# Designing a nanobody against a YwqK family antitoxin

Our target is a toxin-antitoxin system YwqK family antitoxin from an unclassified Hymenobacter.

Target sequence: MLIGLAVIVAACTATPPTGRFDRLGQRQGRHRAYYDDARTQLLTRGRYRHGQPVGRWRYYALAGELQRQERYRRHGFSDVTYYYPSGQVARRGRARVIDEPSGAHFFWLGEWQHFSPAGTLDSVQRYELGKHLSTRYLTDKRKLPER

Starting nanobody, numbered sequentially along the chain: QVQLVESGGGLVQAGGSLRLSCAASGRTYSIYAMGWFRQAPGKEREIVGAINTIHGSTYYADSVRGRVTISRDYAQNTVYLQMNSLKPEDTAVYYCAANTNEPNIRLSDPSLYDYWGQGTQVTVSS

A model of the two together, with the target as the first chain:
């Protein structure tokens, strides 16, 4: 059922020169996705340029707190940070998205830092093309109060 | 430790519609993608459509593009495949699959899905 549908809005904007797609049909400009059809609970916000994600992308939990952030760089690389519900960093590292004939391929690469909920760096993992290579566990070496 | 149960398959006439459901249980917080694959008799299993559960982005095979929509109910940990304008060629067993390996996501690649349902039969009569 298409009551109140953007069909009328789409018909009024059926040939806009700009918007969410460029002249080649690739995504362009601001992007938002929602948990619900009524678009009241934001899942994702970010931006595309010529079909590629650019700039900062933010991802939210159902309750509204920031879960994940990406900062895109050239050639599909990104700096990725995940957060605990408290807002403290849970893990971070680098990723890449590349276009393949079968669709986008997202993978982790390099070092990924993993933190406790209290903010202590617990481990560093290494990845290559999404494959886990090693984990280095860090001892909690906070010095005991020497007094 | 993810379990997937498909439902909604059955017999439908050509031109009709059908909605498949895949309910996930267990460690569902570790699911980073969910997808629908199908296999007709004598053919290889092929992608139908999939969704990245973190980004919400989707992928659809060319053979079904424009006729299917994948969606997710985050509260119910359920993924739906709405299929419209069904053709006899869509007859197959449809499988739900989950990828729990966050560091490596390629929606169309069945080898990256580590949990699979038992399948549900869809039959489209001419």
């Amino acid at each position: 059922m298409l009551i109140g549908l953007a069909v009328i809005v789409a018909a009024c904007t059926a040939t806009p020169p700009t918007g969410r797609f460029d002249r080649l049909g690739q995504r362009q400009g601001r992007h938002r996705a929602y948990y619900d059809d009524a678009r009241t609970q934001l899942l994702t916000r970010g931006r595309y340029r010529h079909g590629q994600p650019v700039g900062r992308w933010r991802y939210y939990a159902l309750a509204g707190e920031l879960q994940r952030q990406e900062r895109y760089r050239r050639h599909g690389f990104s700096d990725v940070t995940y957060y605990y519900p408290s807002g403290q960093v849970a893990r971070r590292g680098r990723a890449r998205v590349i276009d393949e004939p079968s669709g986008a391929h997202f993978f982790w690469l390099g070092e990924w830092q993993h933190f406790s909920p209290a903010g202590t760096l617990d481990s560093v993992q290494r990845y290559e093309l999404g494959k886990h290579l090693s984990t280095r566990y860090l001892t909690d070496k906070r010095k005991l109060p020497e007094r | 430790q993810v379990q997937l149960v498909e439902s909604g398959g059955g017999l439908v006439q050509a031109g009709g519609s059908l909605r498949l459901s895949c309910a996930a249980s267990g460690r569902t917080y570790s699911i980073y993608a969910m997808g629908w694959f199908r296999q007709a008799p004598g053919k290889e299993r092929e992608i139908v459509g999939a969704i990245n559960t973190i980004h919400g982005s989707t992928y659809y095979a060319d053979s079904v593009r424009g006729r299917v929509t994948i969606s997710r109910d985050y509260a119910q940990n359920t993924v739906y495949l709405q299929m419209n304008s069904l053709k006899p060629e869509d007859t197959a067993v449809y499988y739900c699959a989950a990828n729990t390996n966050e560091p490596n996501i390629r929606l169309s690649d069945p080898s990256l899905y580590d949990y699979w349902g038992q399948g549900t039969q869809v039959t489209v009569s001419s």

Every structure and binding outcome here comes from computation rather than experiment.

## CDR2 and CDR3

We begin with two binder edits, Ile54 to Phe and His55 to Arg. Ile54 rests against target Arg68, while His55 lies on target Tyr59 and hydrogen-bonds to target Glu70. What this pair does to predicted binding is weaken it sharply. No reliable pose emerges, so contacts cannot tell us why, and we keep the starting design.

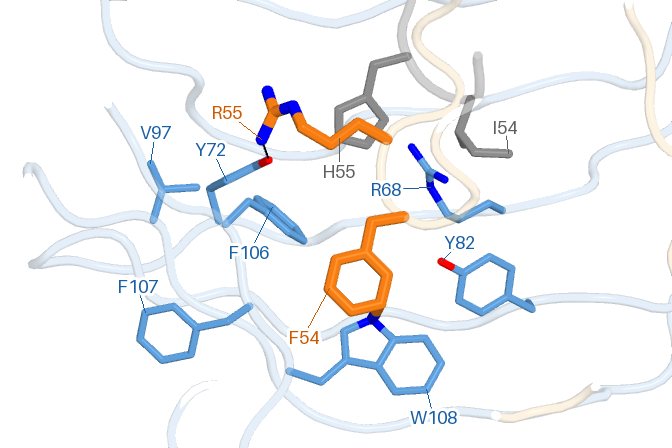
His55 to Arg and Ile54 to Phe, old side chains in gray and new in orange, with target Arg68, Tyr72 and Tyr82 in blue. Dashes in these pictures mark polar contacts in a single prediction; some don't hold up in repeat predictions, and the text doesn't count them.

Next come His55 to Asn, Glu102 to Leu, Arg106 to Tyr and Ser108 to Asn. On the target, His55 bonds to Glu70, Glu102 pairs with Arg91, Arg106 pairs with Glu100, and Ser108 bonds to the Ser102 backbone. For this candidate, the model expects binding to fall steeply. Its placement is uncertain, though removing the charges behind those salt bridges is a plausible cost.

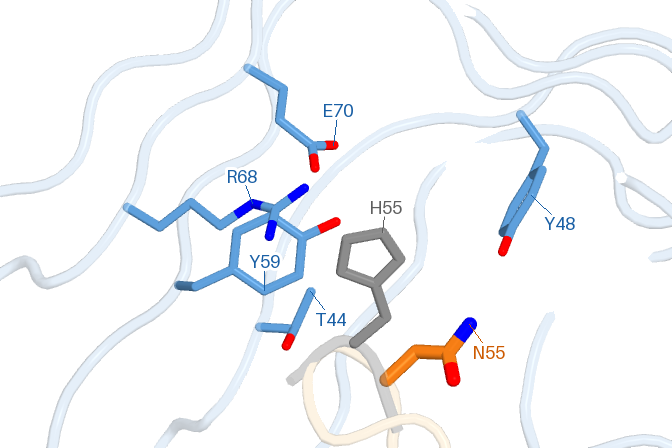
His55 to Asn, with target Tyr59, Arg68 and Glu70.

Binder Gly56 grazes target Leu43, and binder Asn104 hydrogen-bonds to target His105 while touching Gly130. Consider Gly56 to Phe with Asn104 to Phe, a combination that greatly worsens modelled binding. The rings may be too bulky here, but without a trustworthy pose that remains a guess.

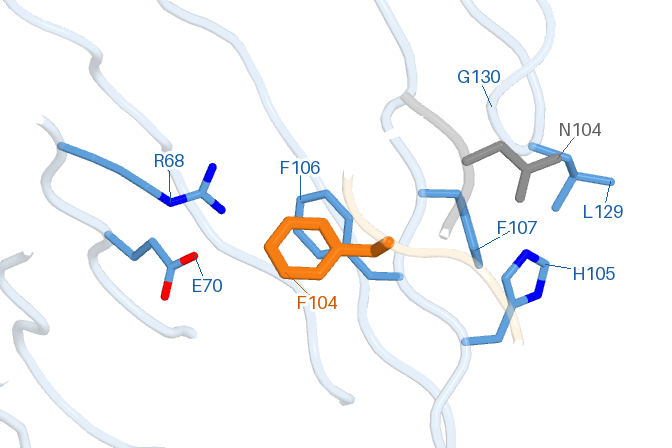
Asn104 to Phe, laid onto the earlier design's pose, with target His105, Leu129 and Gly130.

Now take binder Tyr59 to Asn and Ile105 to Trp. The tyrosine leans on target Ser102, and the isoleucine meets target Phe106 through both side chain and backbone. With these edits in place, the binder is predicted to badly underperform the best design so far. Again we have no dependable structure to explain it, and we stay with the start.

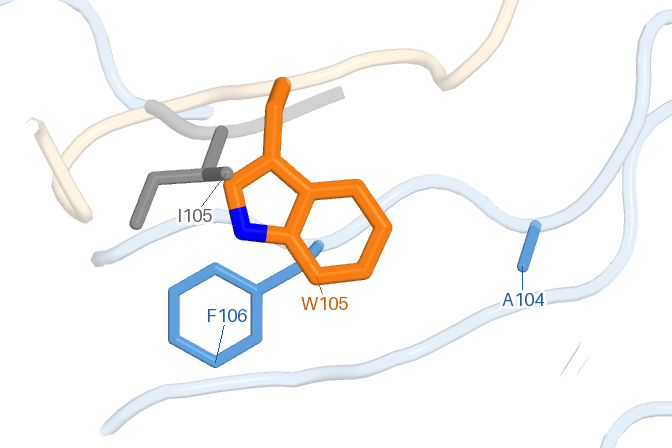
Ile105 to Trp, with target Ala104 and Phe106.

## Around target Trp108

This candidate pairs binder Tyr59 to Asn, beside target Ser102, with Pro103 to His. The proline nestles against target Trp108, Tyr127 and Gly130, and bonds backbone to backbone with Trp108. If tested, the candidate is expected to come out far ahead of the best design so far, so we carry both edits forward.

The pose moves. His103 keeps the Trp108 and Tyr127 contacts and hydrogen-bonds to the Gly130 backbone. Asn59 bonds to the backbone of target Ser102, and binder His55 gains packing against target Trp57. Giving exposed backbone groups polar partners may help, but we cannot credit either edit alone.

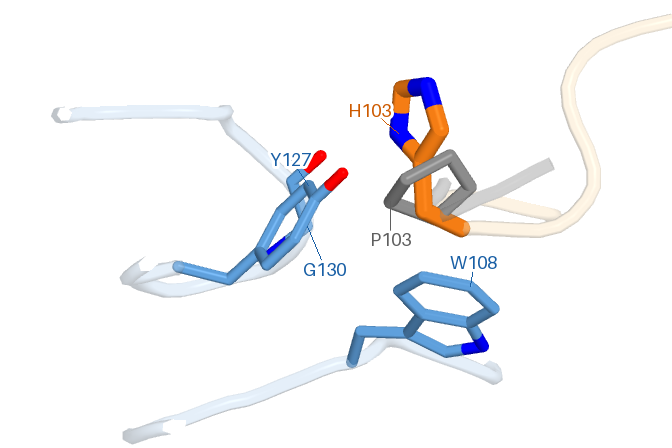
Pro103 to His, with target Trp108, Tyr127 and Gly130.

## Around target Glu70

We turn to binder His55 to Arg and Asn59 to Tyr. His55 now touches target Tyr48, Pro53 and Trp57 and hydrogen-bonds to Glu70 and Tyr72, while Asn59 holds the backbone of target Ser102. The predicted consequence is that binding improves, and both edits stay.

In an adjusted pose, Arg55 forms a salt bridge with target Glu70, lies against Trp57, and hydrogen-bonds to the target's Tyr59 and Tyr72. The binder's restored Tyr59 covers target Ser102 and Gly103. A long, positive side chain seems well suited to an acid surrounded by aromatic rings, although arginine was also in our first candidate, so context evidently matters.

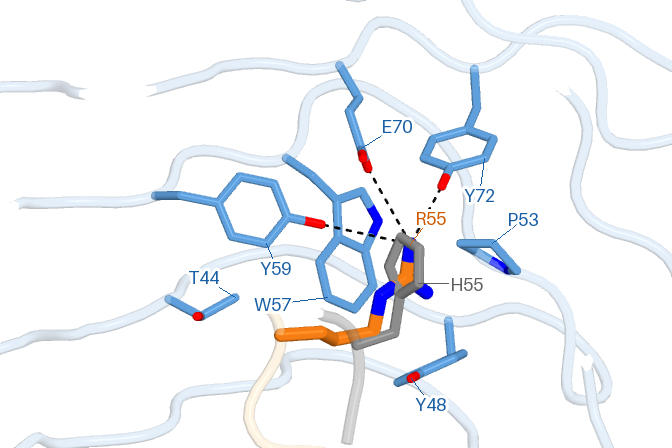
His55 to Arg, with target Trp57, Tyr59, Glu70 and Tyr72.

Now we combine Arg55 to Lys, Gly56 to Glu, Ile105 to Pro and Arg106 to Tyr. On the target, these residues respectively pair with Glu70, brush Ala33, bond to the Phe106 backbone and pair with Glu100. What the set does to computed binding is weaken it severely, and we drop it. No pose is convincing. Proline lacks a backbone NH and could disrupt the pairing with Phe106, but any of these edits might contribute.

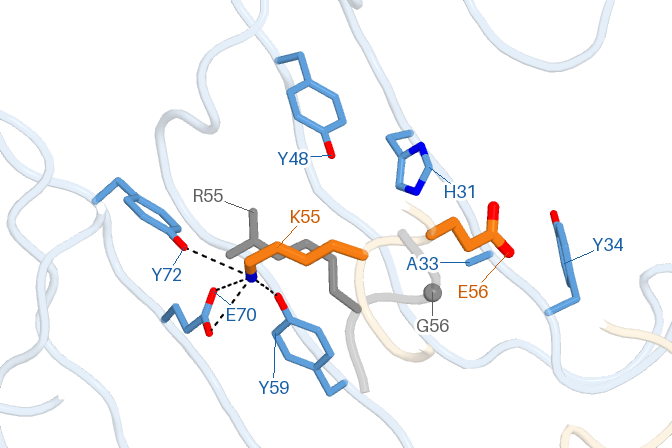
Arg55 to Lys and Gly56 to Glu, with target Ala33, Tyr59 and Glu70.

What about Arg55 to Asn with Leu107 to Glu? Arg55 engages target Glu70 and its aromatic neighbours, whereas Leu107 only skims target Ala104. The model expects binding to fall, so neither edit stays. The binder shifts, Asn55 makes just a backbone hydrogen bond to target His31, and Glu107 remains peripheral. Asparagine is probably too short to replace arginine's network, and it has no charge.

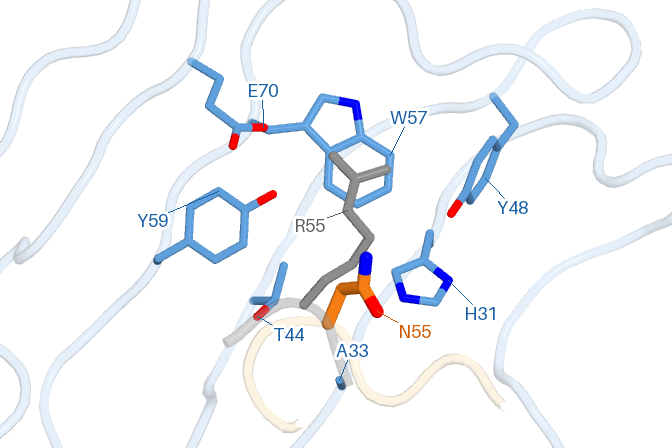
Arg55 to Asn, with target His31, Trp57 and Glu70.

## From target Leu43 to Tyr127

Our next edits are Ile54 to Phe, His103 to Ala, Ser108 to Val and Asp114 to Gly. Ile54 contacts target Thr44 and Tyr59, and His103 contacts target Trp108, Tyr127 and Gly130. Ser108 bonds to target Ser102, and Asp114 has no lasting partner. Together they improve predicted binding, and we adopt all four.

Phe54 keeps its predecessor's contacts and also reaches target Leu43. Ala103 retains Trp108 and Tyr127 but gives up the Gly130 bond. Val108 rests on Ser102, and binder Tyr59 leaves target Gly103. Added nonpolar packing may outweigh the lost hydrogen bonds, though no edit is isolated. Notice that Phe54 and Arg55, the pair that fared so poorly at first, now sit together in the best design so far.

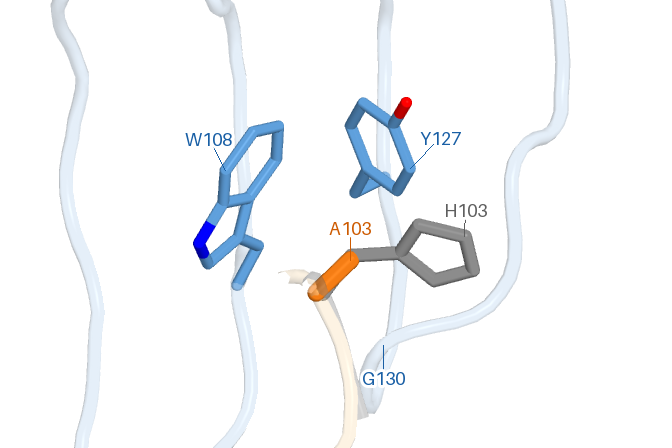
His103 to Ala, with target Trp108, Tyr127 and Gly130.

From there we try Phe54 to Tyr, Arg55 to Tyr, Glu102 to Ser and Arg106 to Lys. Phe54 lies against target Leu43 and Tyr59, and the others form salt bridges with target Glu70, Arg91 and Glu100, respectively. With these in place, the modelled binder falls far short of the best design so far.

The pose changes, and Tyr54 loses Leu43. Tyr55 still hydrogen-bonds to Glu70 and Lys106 preserves its bridge, but the charge pairs at 55 and 102 are gone, which may explain much of the decline.

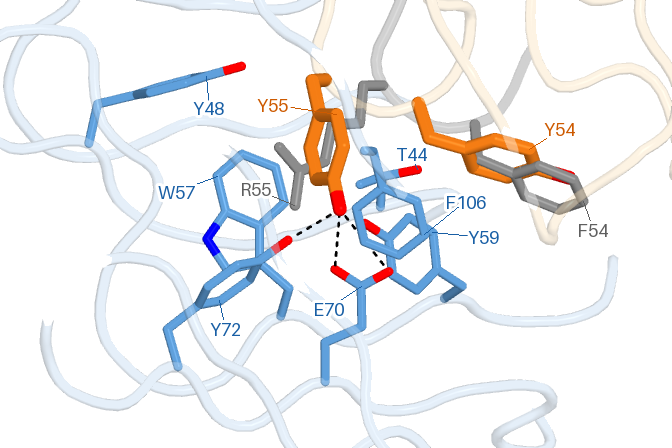
Arg55 to Tyr and Phe54 to Tyr, with target Trp57, Tyr59, Glu70 and Tyr72.

## The target's acids and the Phe106 strand

Take Arg55 to His and Arg106 to Ser, at the binder residues paired with target Glu70 and Glu100. If tested, this candidate is predicted to finish far behind the best design so far. His55 keeps target Trp57 and Tyr59, and Ser106 still touches target His105, but neither forms a salt bridge. Binder Phe54 also slips off target Leu43. Leaving those acids unpaired is the likely cost.

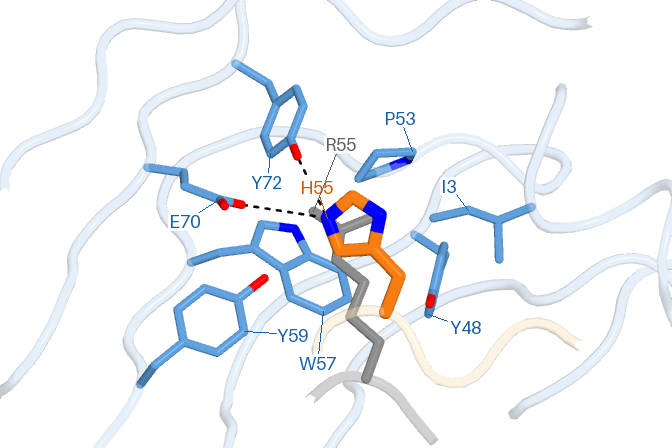
Arg55 to His, with target Trp57, Tyr59 and Glu70.

Now for Thr53 to Arg and Ile105 to Tyr. Thr53 scarcely reaches target Leu43, while Ile105 lies along target Phe106. The computed consequence is that binding worsens, so we set the pair aside. Arg53 only brushes target Tyr35 and Leu43, and Tyr105 preserves the packing and backbone bond with Phe106. The contacts do not explain this loss.

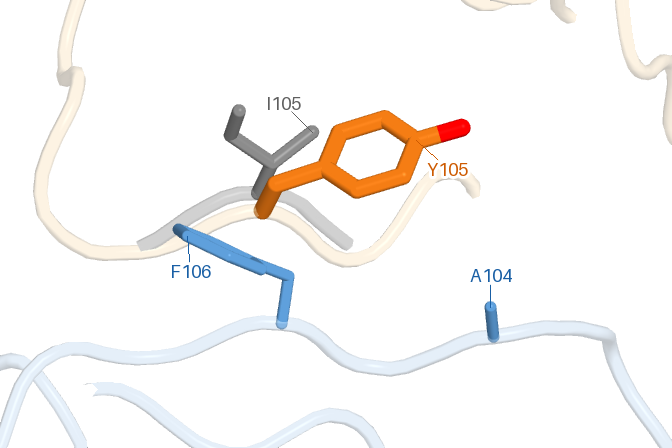
Ile105 to Tyr, with target Ala104 and Phe106.

Another candidate makes Arg55 to Pro and Arg106 to Ser, again opposite target Glu70 and Glu100. What this does to expected binding is weaken it greatly, and we discard it. In a shifted pose, Pro55 keeps only target Trp57 and Ser106 only target His105, while binder Phe54 loses its backbone bond to target Thr44. The missing salt bridges probably matter, and proline may also distort the loop.

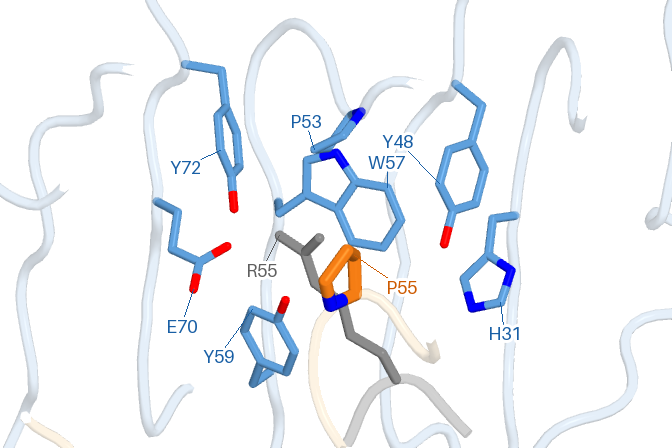
Arg55 to Pro, with target His31, Trp57 and Glu70.

Next we combine Arg55 to His, Ala103 to Gly, Asn104 to Arg and Val108 to Ser. On the target, Arg55 pairs with Glu70, Ala103 touches Trp108 and Tyr127, Asn104 bonds to His105 and the Leu129 backbone, and Val108 meets Ser102. The model expects binding to fall, so none is kept.

Arg104 preserves those hydrogen bonds and Ser108 bonds to Ser102, but His55 loses Glu70 and Gly103 retains only its backbone bond. As the binder moves, its Phe54 trades target Leu43 for Arg68, and its Glu102 loses a backbone bond to target Trp108. The thinner contacts at 55 and 103 are plausible causes.

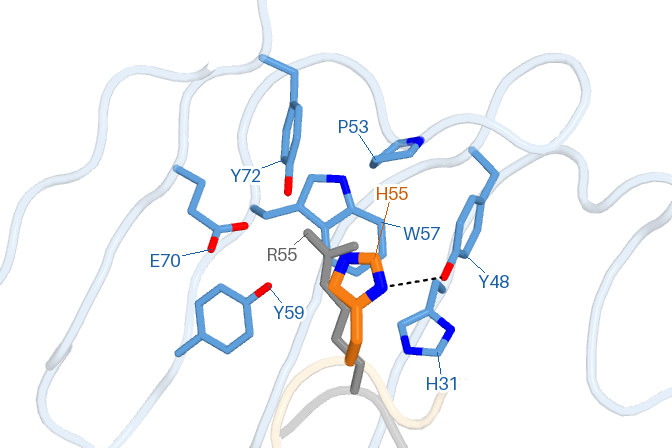
Arg55 to His, with target His31, Trp57, Glu70 and Tyr72.

Binder Tyr32, in CDR1, lightly contacts target Arg68, Tyr82 and Arg91, and binder Asn104 sits among target His105, Leu129 and Gly130. Consider Tyr32 to Asp with Asn104 to Leu, which makes predicted binding much worse. The pose moves, Asp32 finds no steady partner, Leu104 keeps only Gly130, and binder Phe54 loses target Leu43. Leucine's side chain cannot hydrogen-bond, which may matter, though we cannot separate that from the loss of Tyr32.

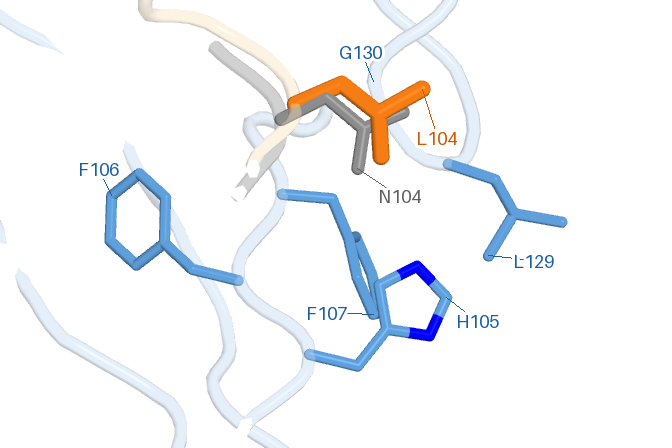
Asn104 to Leu, with target His105, Leu129 and Gly130.

## The whole interface

The best design overall carries Ile54 to Phe, His55 to Arg, Pro103 to Ala, Ser108 to Val and Asp114 to Gly. It is predicted to bind far better than the start, with a confidently modelled interface.

Final sequence: QVQLVESGGGLVQAGGSLRLSCAASGRTYSIYAMGWFRQAPGKEREIVGAINTFRGSTYYADSVRGRVTISRDYAQNTVYLQMNSLKPEDTAVYYCAANTNEANIRLVDPSLYGYWGQGTQVTVSS

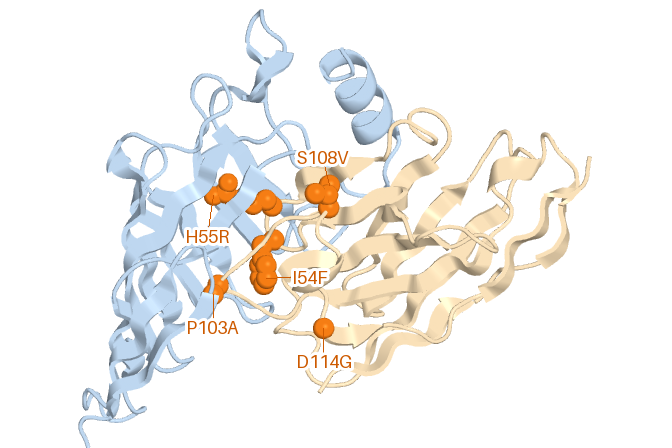
The final complex, with the target pale blue, the binder pale orange and side chains that differ from the start as orange spheres.

So what does this target want? In CDR2, the predictions favor arginine at 55, reaching target Glu70 among aromatic rings, and a hydrophobic residue such as Phe54 against target Leu43 and Tyr59. Framework Tyr74 adds packing against target Tyr35 and Leu43.

In CDR3, they favor Glu102 and Arg106 opposite target Arg91 and Glu100. Between them, Ala103 and Ile105 pack and pair backbones with target Trp108 and Phe106, with histidine also accommodated at 103. Polar Asn104 bonds to target His105 and Leu129, while the binder's Val108 and Tyr59 rest on target Ser102.

The predictions disfavor candidates that remove those salt bridges, put a hydrophobic residue at 104, or put an aromatic residue or proline at 105. Every candidate combines edits, so treat these preferences as inferences that depend on the rest of the binder.